# Designing a nanobody against Cas6/Cse3/CasE

A site built largely from β-strands poses a problem of fit: a binder has to cover exposed nonpolar side chains while accommodating the charges and backbone groups among them. That was the problem here, on the type I-E CRISPR-associated protein Cas6/Cse3/CasE from Pseudomonadota.

Target sequence: MKEFSIKKPASIKGYPIHRMVAALTNGAPHLWRDNGDTLTIRTAAPLDAQGLVLPEVPAGELRLFSLRACVASKVRGRHIYPPRGDHAARQAWLGKQGLRHGFEVVAVHCTSDIARVSDQSGRNFTLDATDFTGVLKVTDATAFQAALRAGVGSTGKAFGFSLLSI

Starting nanobody: QVQLQESGGGLVQAGGSLRLSCAASGTRLSNYHNGWYRQAPGKEREFVATIINGRPTLYADSVKGRFTISRDNAKNTVYLQMNSLKPEDTAVYYCAVIGKRGNSPRYWGQGTQVTVSS

Modelled complex:
Amino acid sequence: MKEFSIKKPASIKGYPIHRMVAALTNGAPHLWRDNGDTLTIRTAAPLDAQGLVLPEVPAGELRLFSLRACVASKVRGRHIYPPRGDHAARQAWLGKQGLRHGFEVVAVHCTSDIARVSDQSGRNFTLDATDFTGVLKVTDATAFQAALRAGVGSTGKAFGFSLLSI
Amino acid sequence: QVQLQESGGGLVQAGGSLRLSCAASGTRLSNYHNGWYRQAPGKEREFVATIINGRPTLYADSVKGRFTISRDNAKNTVYLQMNSLKPEDTAVYYCAVIGKRGNSPRYWGQGTQVTVSS
Repeated sequence: MKEFSIKKPASIKGYPIHRMVAALTNGAPHLWRDNGDTLTIRTAAPLDAQGLVLPEVPAGELRLFSLRACVASKVRGRHIYPPRGDHAARQAWLGKQGLRHGFEVVAVHCTSDIARVSDQSGRNFTLDATDFTGVLKVTDATAFQAALRAGVGSTGKAFGFSLLSI
Repeated sequence: QVQLQESGGGLVQAGGSLRLSCAASGTRLSNYHNGWYRQAPGKEREFVATIINGRPTLYADSVKGRFTISRDNAKNTVYLQMNSLKPEDTAVYYCAVIGKRGNSPRYWGQGTQVTVSS
């Protein structure tokens, strides 16, 4: 599993990025994040670019992190988002993710917004987009490594969410 | 070679103040995230404060409102202003340069002792 940084025009956002990443990875599993003029891709797929092997982080270590995630819970198959501006609810969600994924949030700051996305059929919809920045402590190295590969949060991976940057 | 030199530690009574400095050579602090960590005897090293470029500073809950991290880019120095000190703040304080890859402290200083008497 490697992570790649690829340049892109900053004006390219949303759906065109989804198509580009799918083509670059030939449909293989991946996570991605739009940084503006660069794109981060995490995948086992071979890319024509220099990749970095993901770090192995032992339990007890402190790391800075960032995460763009769709903060949602499912109730009867529907996504329920916290109210806009409820940063405490979003931080609590991340704390629960940490229990599942082998990390403890030591300090965190978040902002939230609405992401407008399209699927392959051209349907437009919105997702809650929360940007977390903070310090975490790894509590279970095996669970944490799995989360780096699979992502933190299940919603919106195809739209550039759930990539835990460390 | 990157070198970090902490200074400003010492013995202080509870309620007092100290200002720690961390002068860097061999790199520009502004190219990285910077932080302060501390370690008391028999305890794990813990996070105190960090400057994250382009983001708000972060503090451990135990020091919020009492400690302030800052950086002087012209002097290539990061500071920790510590006010209203408590005996629980007694520790060796380390400054760190946090690398972009893996977001871990990459370079550490030697540490400076802060001792707060009751």

Every structure and binding outcome described here was computed rather than measured. Numbering is sequential along each chain and follows no antibody scheme.

In the starting model, the binder's framework set Y37 against target L62, F47 against target V106, A107 and V135, and E44 in a salt bridge with target K137. From CDR2, I52 and R55 lay on target T133, P56 on target H109, and L58 on target V108 and G134. Binder H33, I98 and N103 gathered around target L64, with N103 also hydrogen-bonding to its backbone. All changes below were made in the binder.

1. In the L58I and N103Q variant, the predicted bond with the target was far weaker than in the starting design. Isoleucine traded target V108 for A107, H109 and T133. In CDR3, glutamine, one methylene longer than asparagine, lost the hydrogen bonds to target L64 and the packing on L64 and I166. Losing that anchor plausibly outweighed the new contacts.

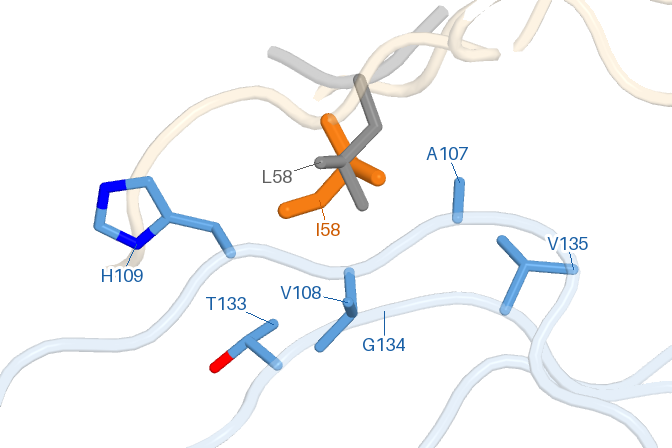
L58I beside target A107, V108, H109 and G134, with the old side chain gray, the new one orange and target residues blue. Throughout, dashed lines are the polar contacts of just the one model drawn; the description keeps to bonds found in a majority of the models.

2. The variant with L58T and R101F showed a large loss in predicted affinity. The smaller, more polar threonine kept no steady contact. Phenylalanine left target L52, where the arginine had rested, for T133 and a backbone hydrogen bond to S66. The binder had adopted a different pose, so these were more than local adjustments.

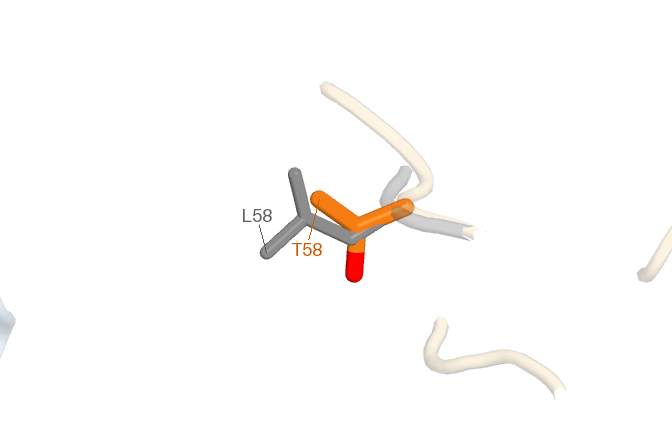
L58T, with the old binder laid onto the new pose and no target residue near enough to draw.

3. With L58F and N103Y, the binder's predicted affinity fell steeply. No reliable pose emerged, so the new contacts could not be read. Aromatic rings may have been hard to fit where leucine had met target V108 and G134 and asparagine had held target L64.

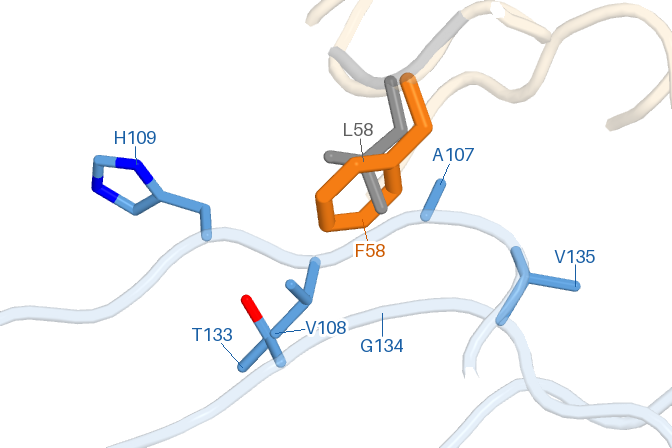
L58F with target A107, V108, H109 and G134.

4. In the I52L and L58F variant, modelled binding was much weaker than in the running best. The original residues had covered target T133, V108 and G134, but the altered binder could not be placed with confidence. Suspicion fell on the phenylalanine shared with the previous design, though it was never tested alone.

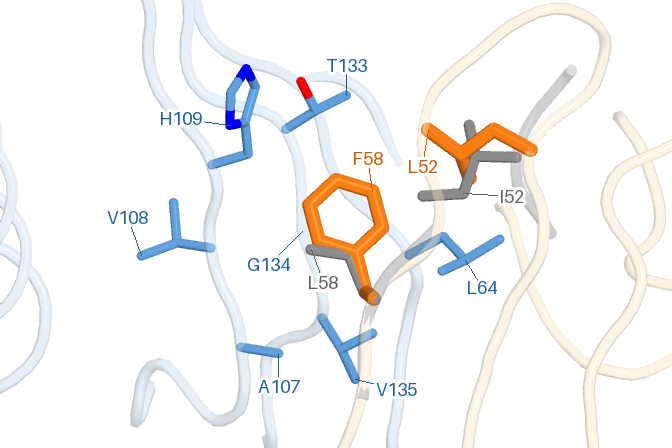
L58F and I52L with target L64, V108, T133 and G134.

5. Pairing L58I with G102A gave a loss in predicted affinity. Alanine preserved glycine's backbone hydrogen bond to target R63, while isoleucine moved from target V108 and G134 to A107 and H109. Branching nearer the backbone may have suited these strands less well than leucine's shape did.

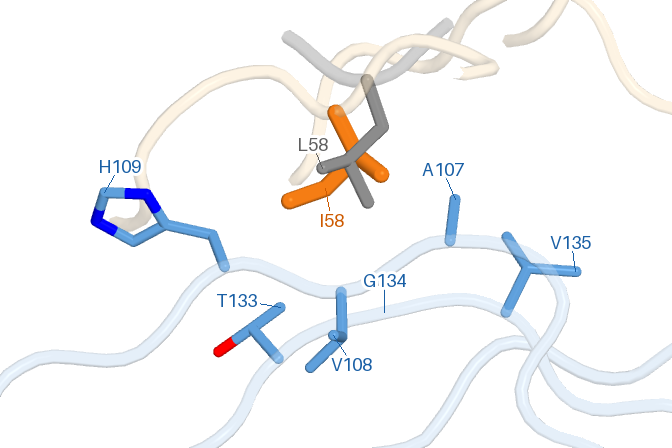
L58I with target A107, V108, H109 and G134.

6. The binder was modified through R55G and G102P, and its predicted affinity rose. Removing the CDR2 arginine gave up packing on target T133, but also took a positive charge away from target R33, plausibly relieving repulsion. Proline only grazed target R63 and I166, without glycine's hydrogen bond. Binder R101 left target L52, and binder N103 lost its backbone-to-backbone bond with target L64. Both changes were carried forward in the new running best.

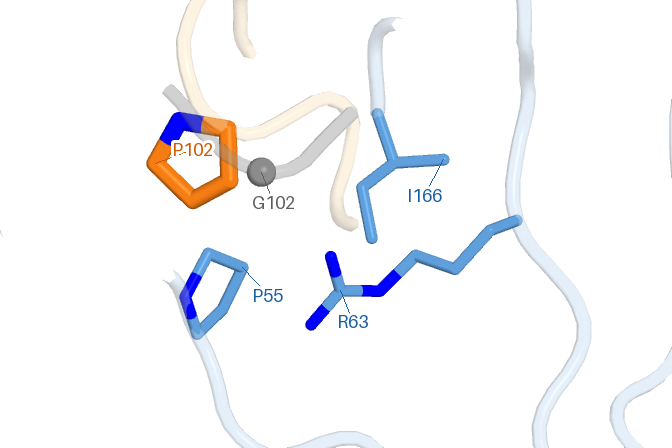
G102P with target P55, R63 and I166.

7. In the I98Y and N103Y variant, the computed bond was weaker than in the new running best. Binder Y98 stayed on target L64, as isoleucine had. Binder Y103 paired its backbone with target L64 and I166 and added packing on S165. These apparently richer contacts did not explain the loss.

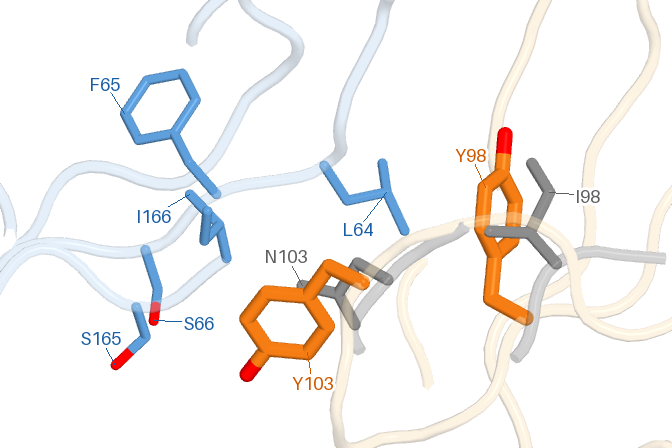
N103Y and I98Y with target L64, S165 and I166.

8. The combination of P56S and N103W brought a large drop in expected affinity. Tryptophan spread beyond asparagine's footprint on target L64 and I166 to F65 and S66, but serine gave up proline's contact with target H109. The proline ring may have both supplied packing and held CDR2 in shape.

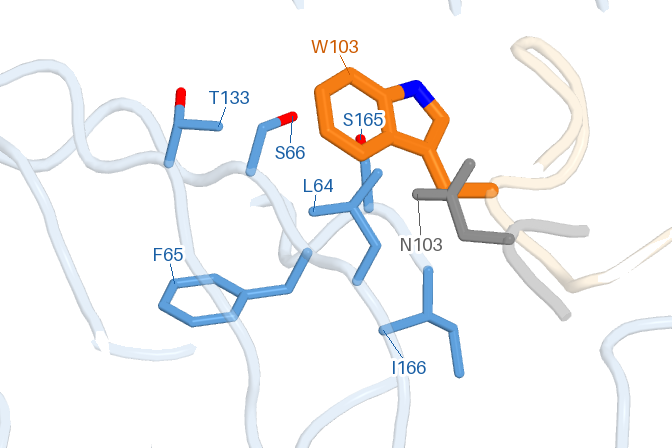
N103W with target L64, F65, S66 and I166.

9. With P56Y and R101L, predicted affinity fell sharply. Tyrosine still lay against target H109, and leucine met target N35, whereas the arginine had only brushed E3 and S5. The pose shifted and binder I52 came off target L64, suggesting that the central packing had been disturbed.

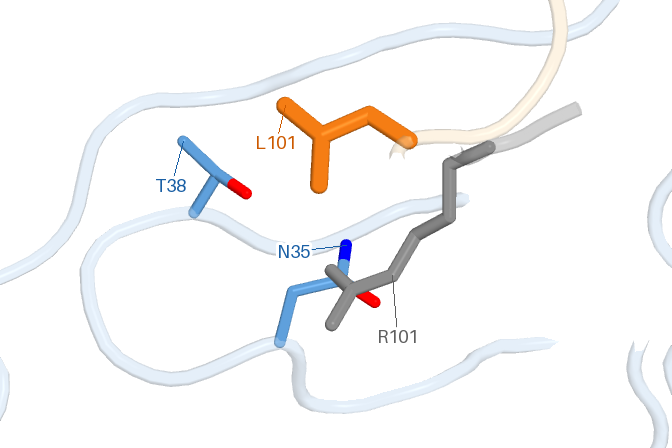
R101L with target N35 and T38, the old binder laid onto the new pose.

10. In the Y59L and R101F variant, predicted binding was far weaker than in the running best. Binder position 59 only skimmed target A107 with either side chain. Phenylalanine replaced arginine's glancing contacts with packing on target E3, L52 and L54, so the contacts offered no clear reason for the decline.

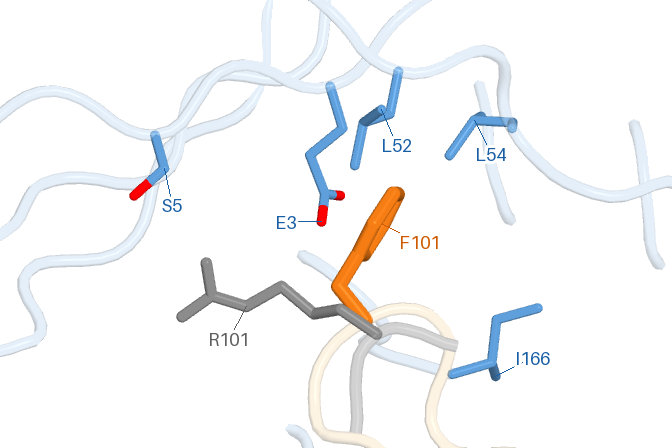
R101F with target E3, L52 and L54.

11. The variant with P102V and R106Y showed a gain in predicted affinity. Where proline had hardly reached the target, valine settled against its E3 and the nonpolar loop residues L52, L54 and P55. Tyrosine, replacing an arginine with no steady partner, lay against target R63 and hydrogen-bonded to the L64 backbone. Binder N103 moved from target L64 and I166 to L52, binder P56 gained target T133, and binder L58 lost target V108. Covering the nonpolar loop while engaging the strand backbone plausibly paid for this rearrangement. Both changes joined the running best.

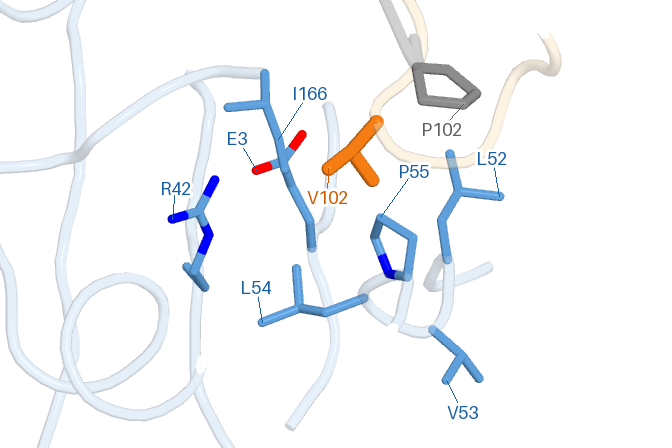
P102V with target E3, L52, L54 and P55.

12. The binder was altered through I52L and N103T, and its modelled affinity fell a long way. Both new residues kept their predecessors' partners: target L64 and T133 for the leucine, and target L52 for the threonine. However, binder P56 lost target T133 and binder V102 lost target L52, so modest differences in shape seemed to have unsettled the neighbours.

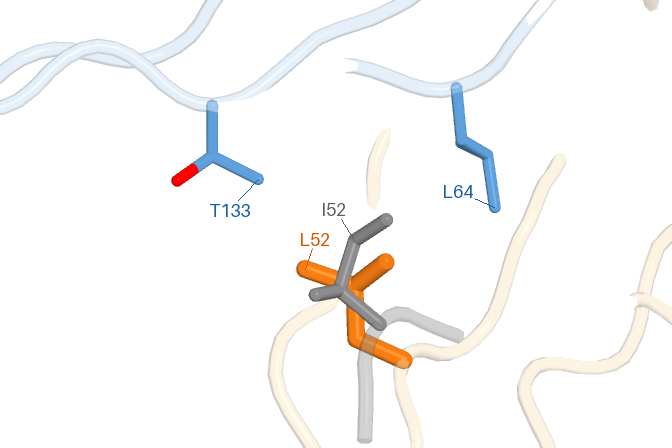
I52L with target L64 and T133.

13. In the V102G and Y106H variant, the predicted bond was weaker than in the running best. Glycine made a backbone hydrogen bond to target R63, and binder N103 regained its bonds to target L64. But valine's packing on the target loop was gone, and histidine held none of tyrosine's contacts. The restored hydrogen bonds apparently did not make up the difference.

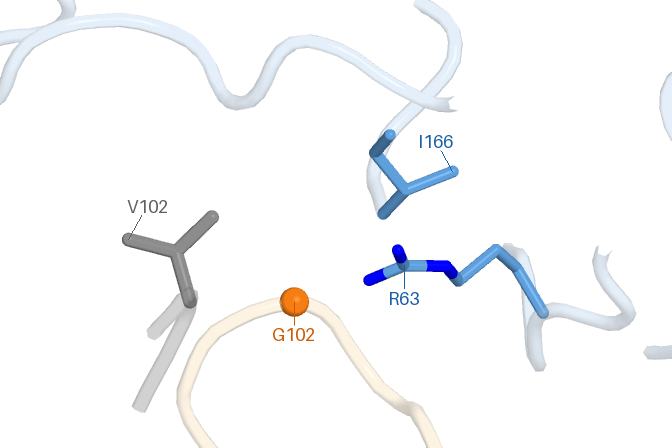
V102G with target R63 and I166, the old binder laid onto the new pose.

14. Combining H33W and T50L gave a large loss in computed affinity. Both positions already touched target L64 and continued to, with tryptophan also reaching T133. Yet binder I52, P56 and L58 lost target L64, T133 and G134, respectively. The added bulk probably crowded CDR2 away from the strands.

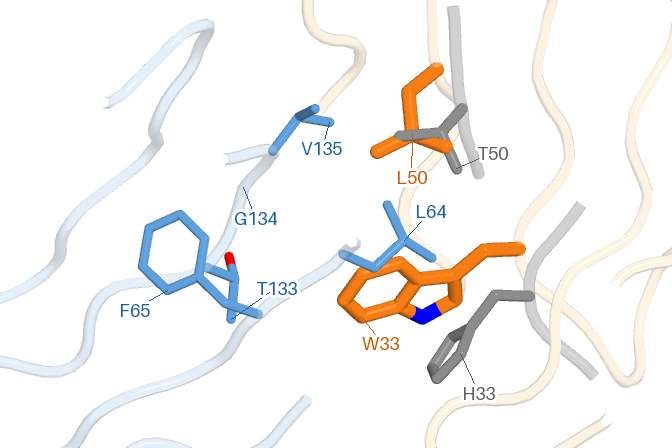
H33W and T50L with target L64, T133 and G134.

15. With R101G and Y106H, predicted affinity held about steady, and the running best was retained. Glycine gave up target L52, and histidine merely brushed target R63, without tyrosine's hydrogen bond. Binder N103 gained a bond to the backbone of target V53, while binder V102 lost only target P55. Set beside design 13, this suggested that valine mattered more than tyrosine, although R101G might have compensated.

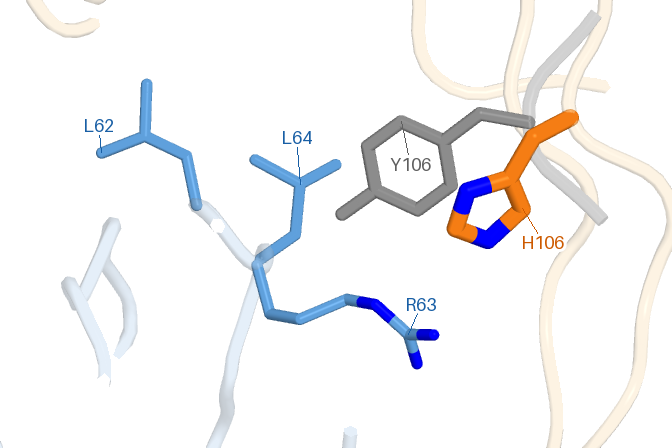
Y106H with target L62, R63 and L64.

16. In the P56T and L58I variant, modelled binding was weaker than in the running best. Threonine kept target H109 but lost T133, and isoleucine exchanged target G134 for A107 and T133. Leucine may have fitted more snugly over the space left by that glycine's missing side chain, but the two changes could not be separated.

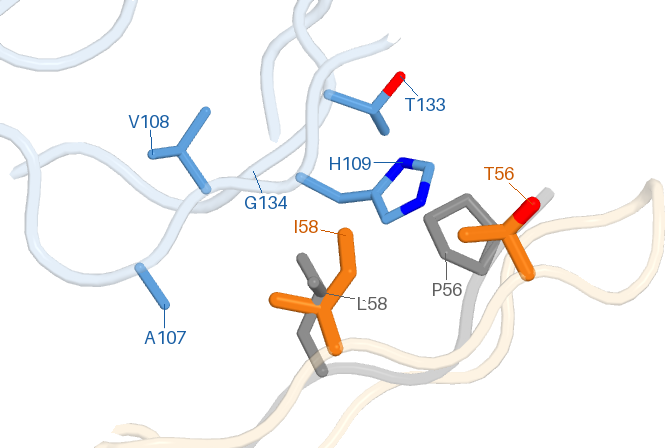
L58I and P56T with target A107, H109, T133 and G134.

17. The I52A and I98T variant showed a large loss in predicted affinity. Alanine no longer reached target L64 or T133, and threonine scarcely met L64. Both changes stripped nonpolar surface from around the same target leucine, which was the likely cost.

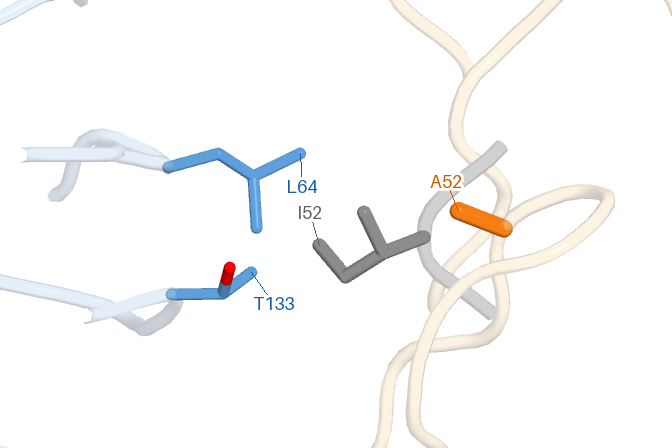
I52A with target L64 and T133.

18. The binder was modified through P56Y and N103G, and its expected affinity fell. Tyrosine added a hydrogen bond to target H109 but lacked proline's contact with T133. Glycine surrendered the packing on target L52, and binder I52 slipped off target L64. The new polar contact apparently did not repay the lost packing.

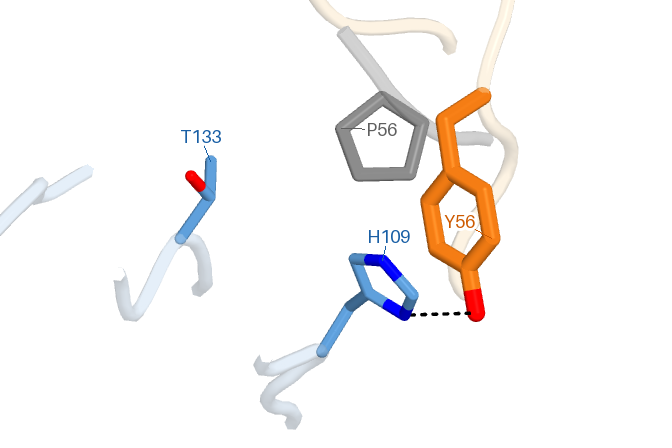
P56Y with target H109 and T133.

The best overall was design 11, carrying R55G, G102V (by way of proline) and R106Y. It was predicted to bind far better than the starting nanobody, with a confidently modelled interface.

Final sequence: QVQLQESGGGLVQAGGSLRLSCAASGTRLSNYHNGWYRQAPGKEREFVATIINGGPTLYADSVKGRFTISRDNAKNTVYLQMNSLKPEDTAVYYCAVIGKRVNSPYYWGQGTQVTVSS

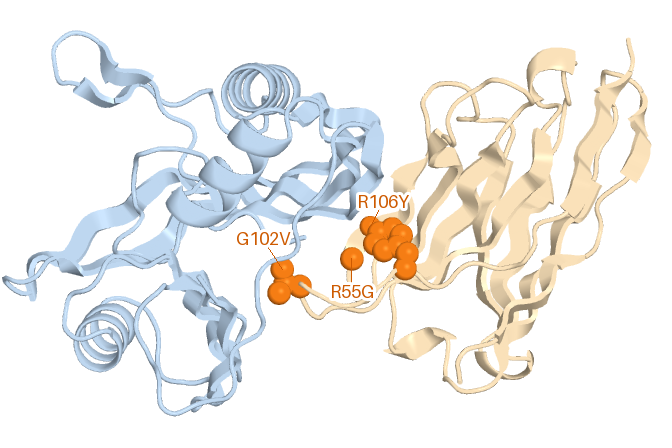
The whole final complex, with the target pale blue, the binder pale orange and side chains that differ from the start as orange spheres.

The predictions favored a binder that surrounded target L64 with moderately sized side chains: H33, T50, I52 and I98. Designs that enlarged, trimmed or reshaped this group all fared worse. Along the adjoining strands they favored binder P56 and L58, covering target H109, T133 and G134. Framework Y37, F47 and E44 supplied aromatic packing and a salt bridge, though they were never varied.

In CDR3, the predictions favored a compact nonpolar valine at 102 against the target's L52 to P55 loop, with asparagine kept at 103. Tyrosine at 106 engaged target R63 and L64 but appeared more dispensable. The things to avoid were a positive charge near target R33, large hydrophobic residues at binder 101, and aromatic rings at binder 56, 58 or 103. Because the changes always came in pairs, each of these preferences remained an inference, but added contacts seldom improved predicted binding when the packing around target L64 was disturbed and left unreplaced.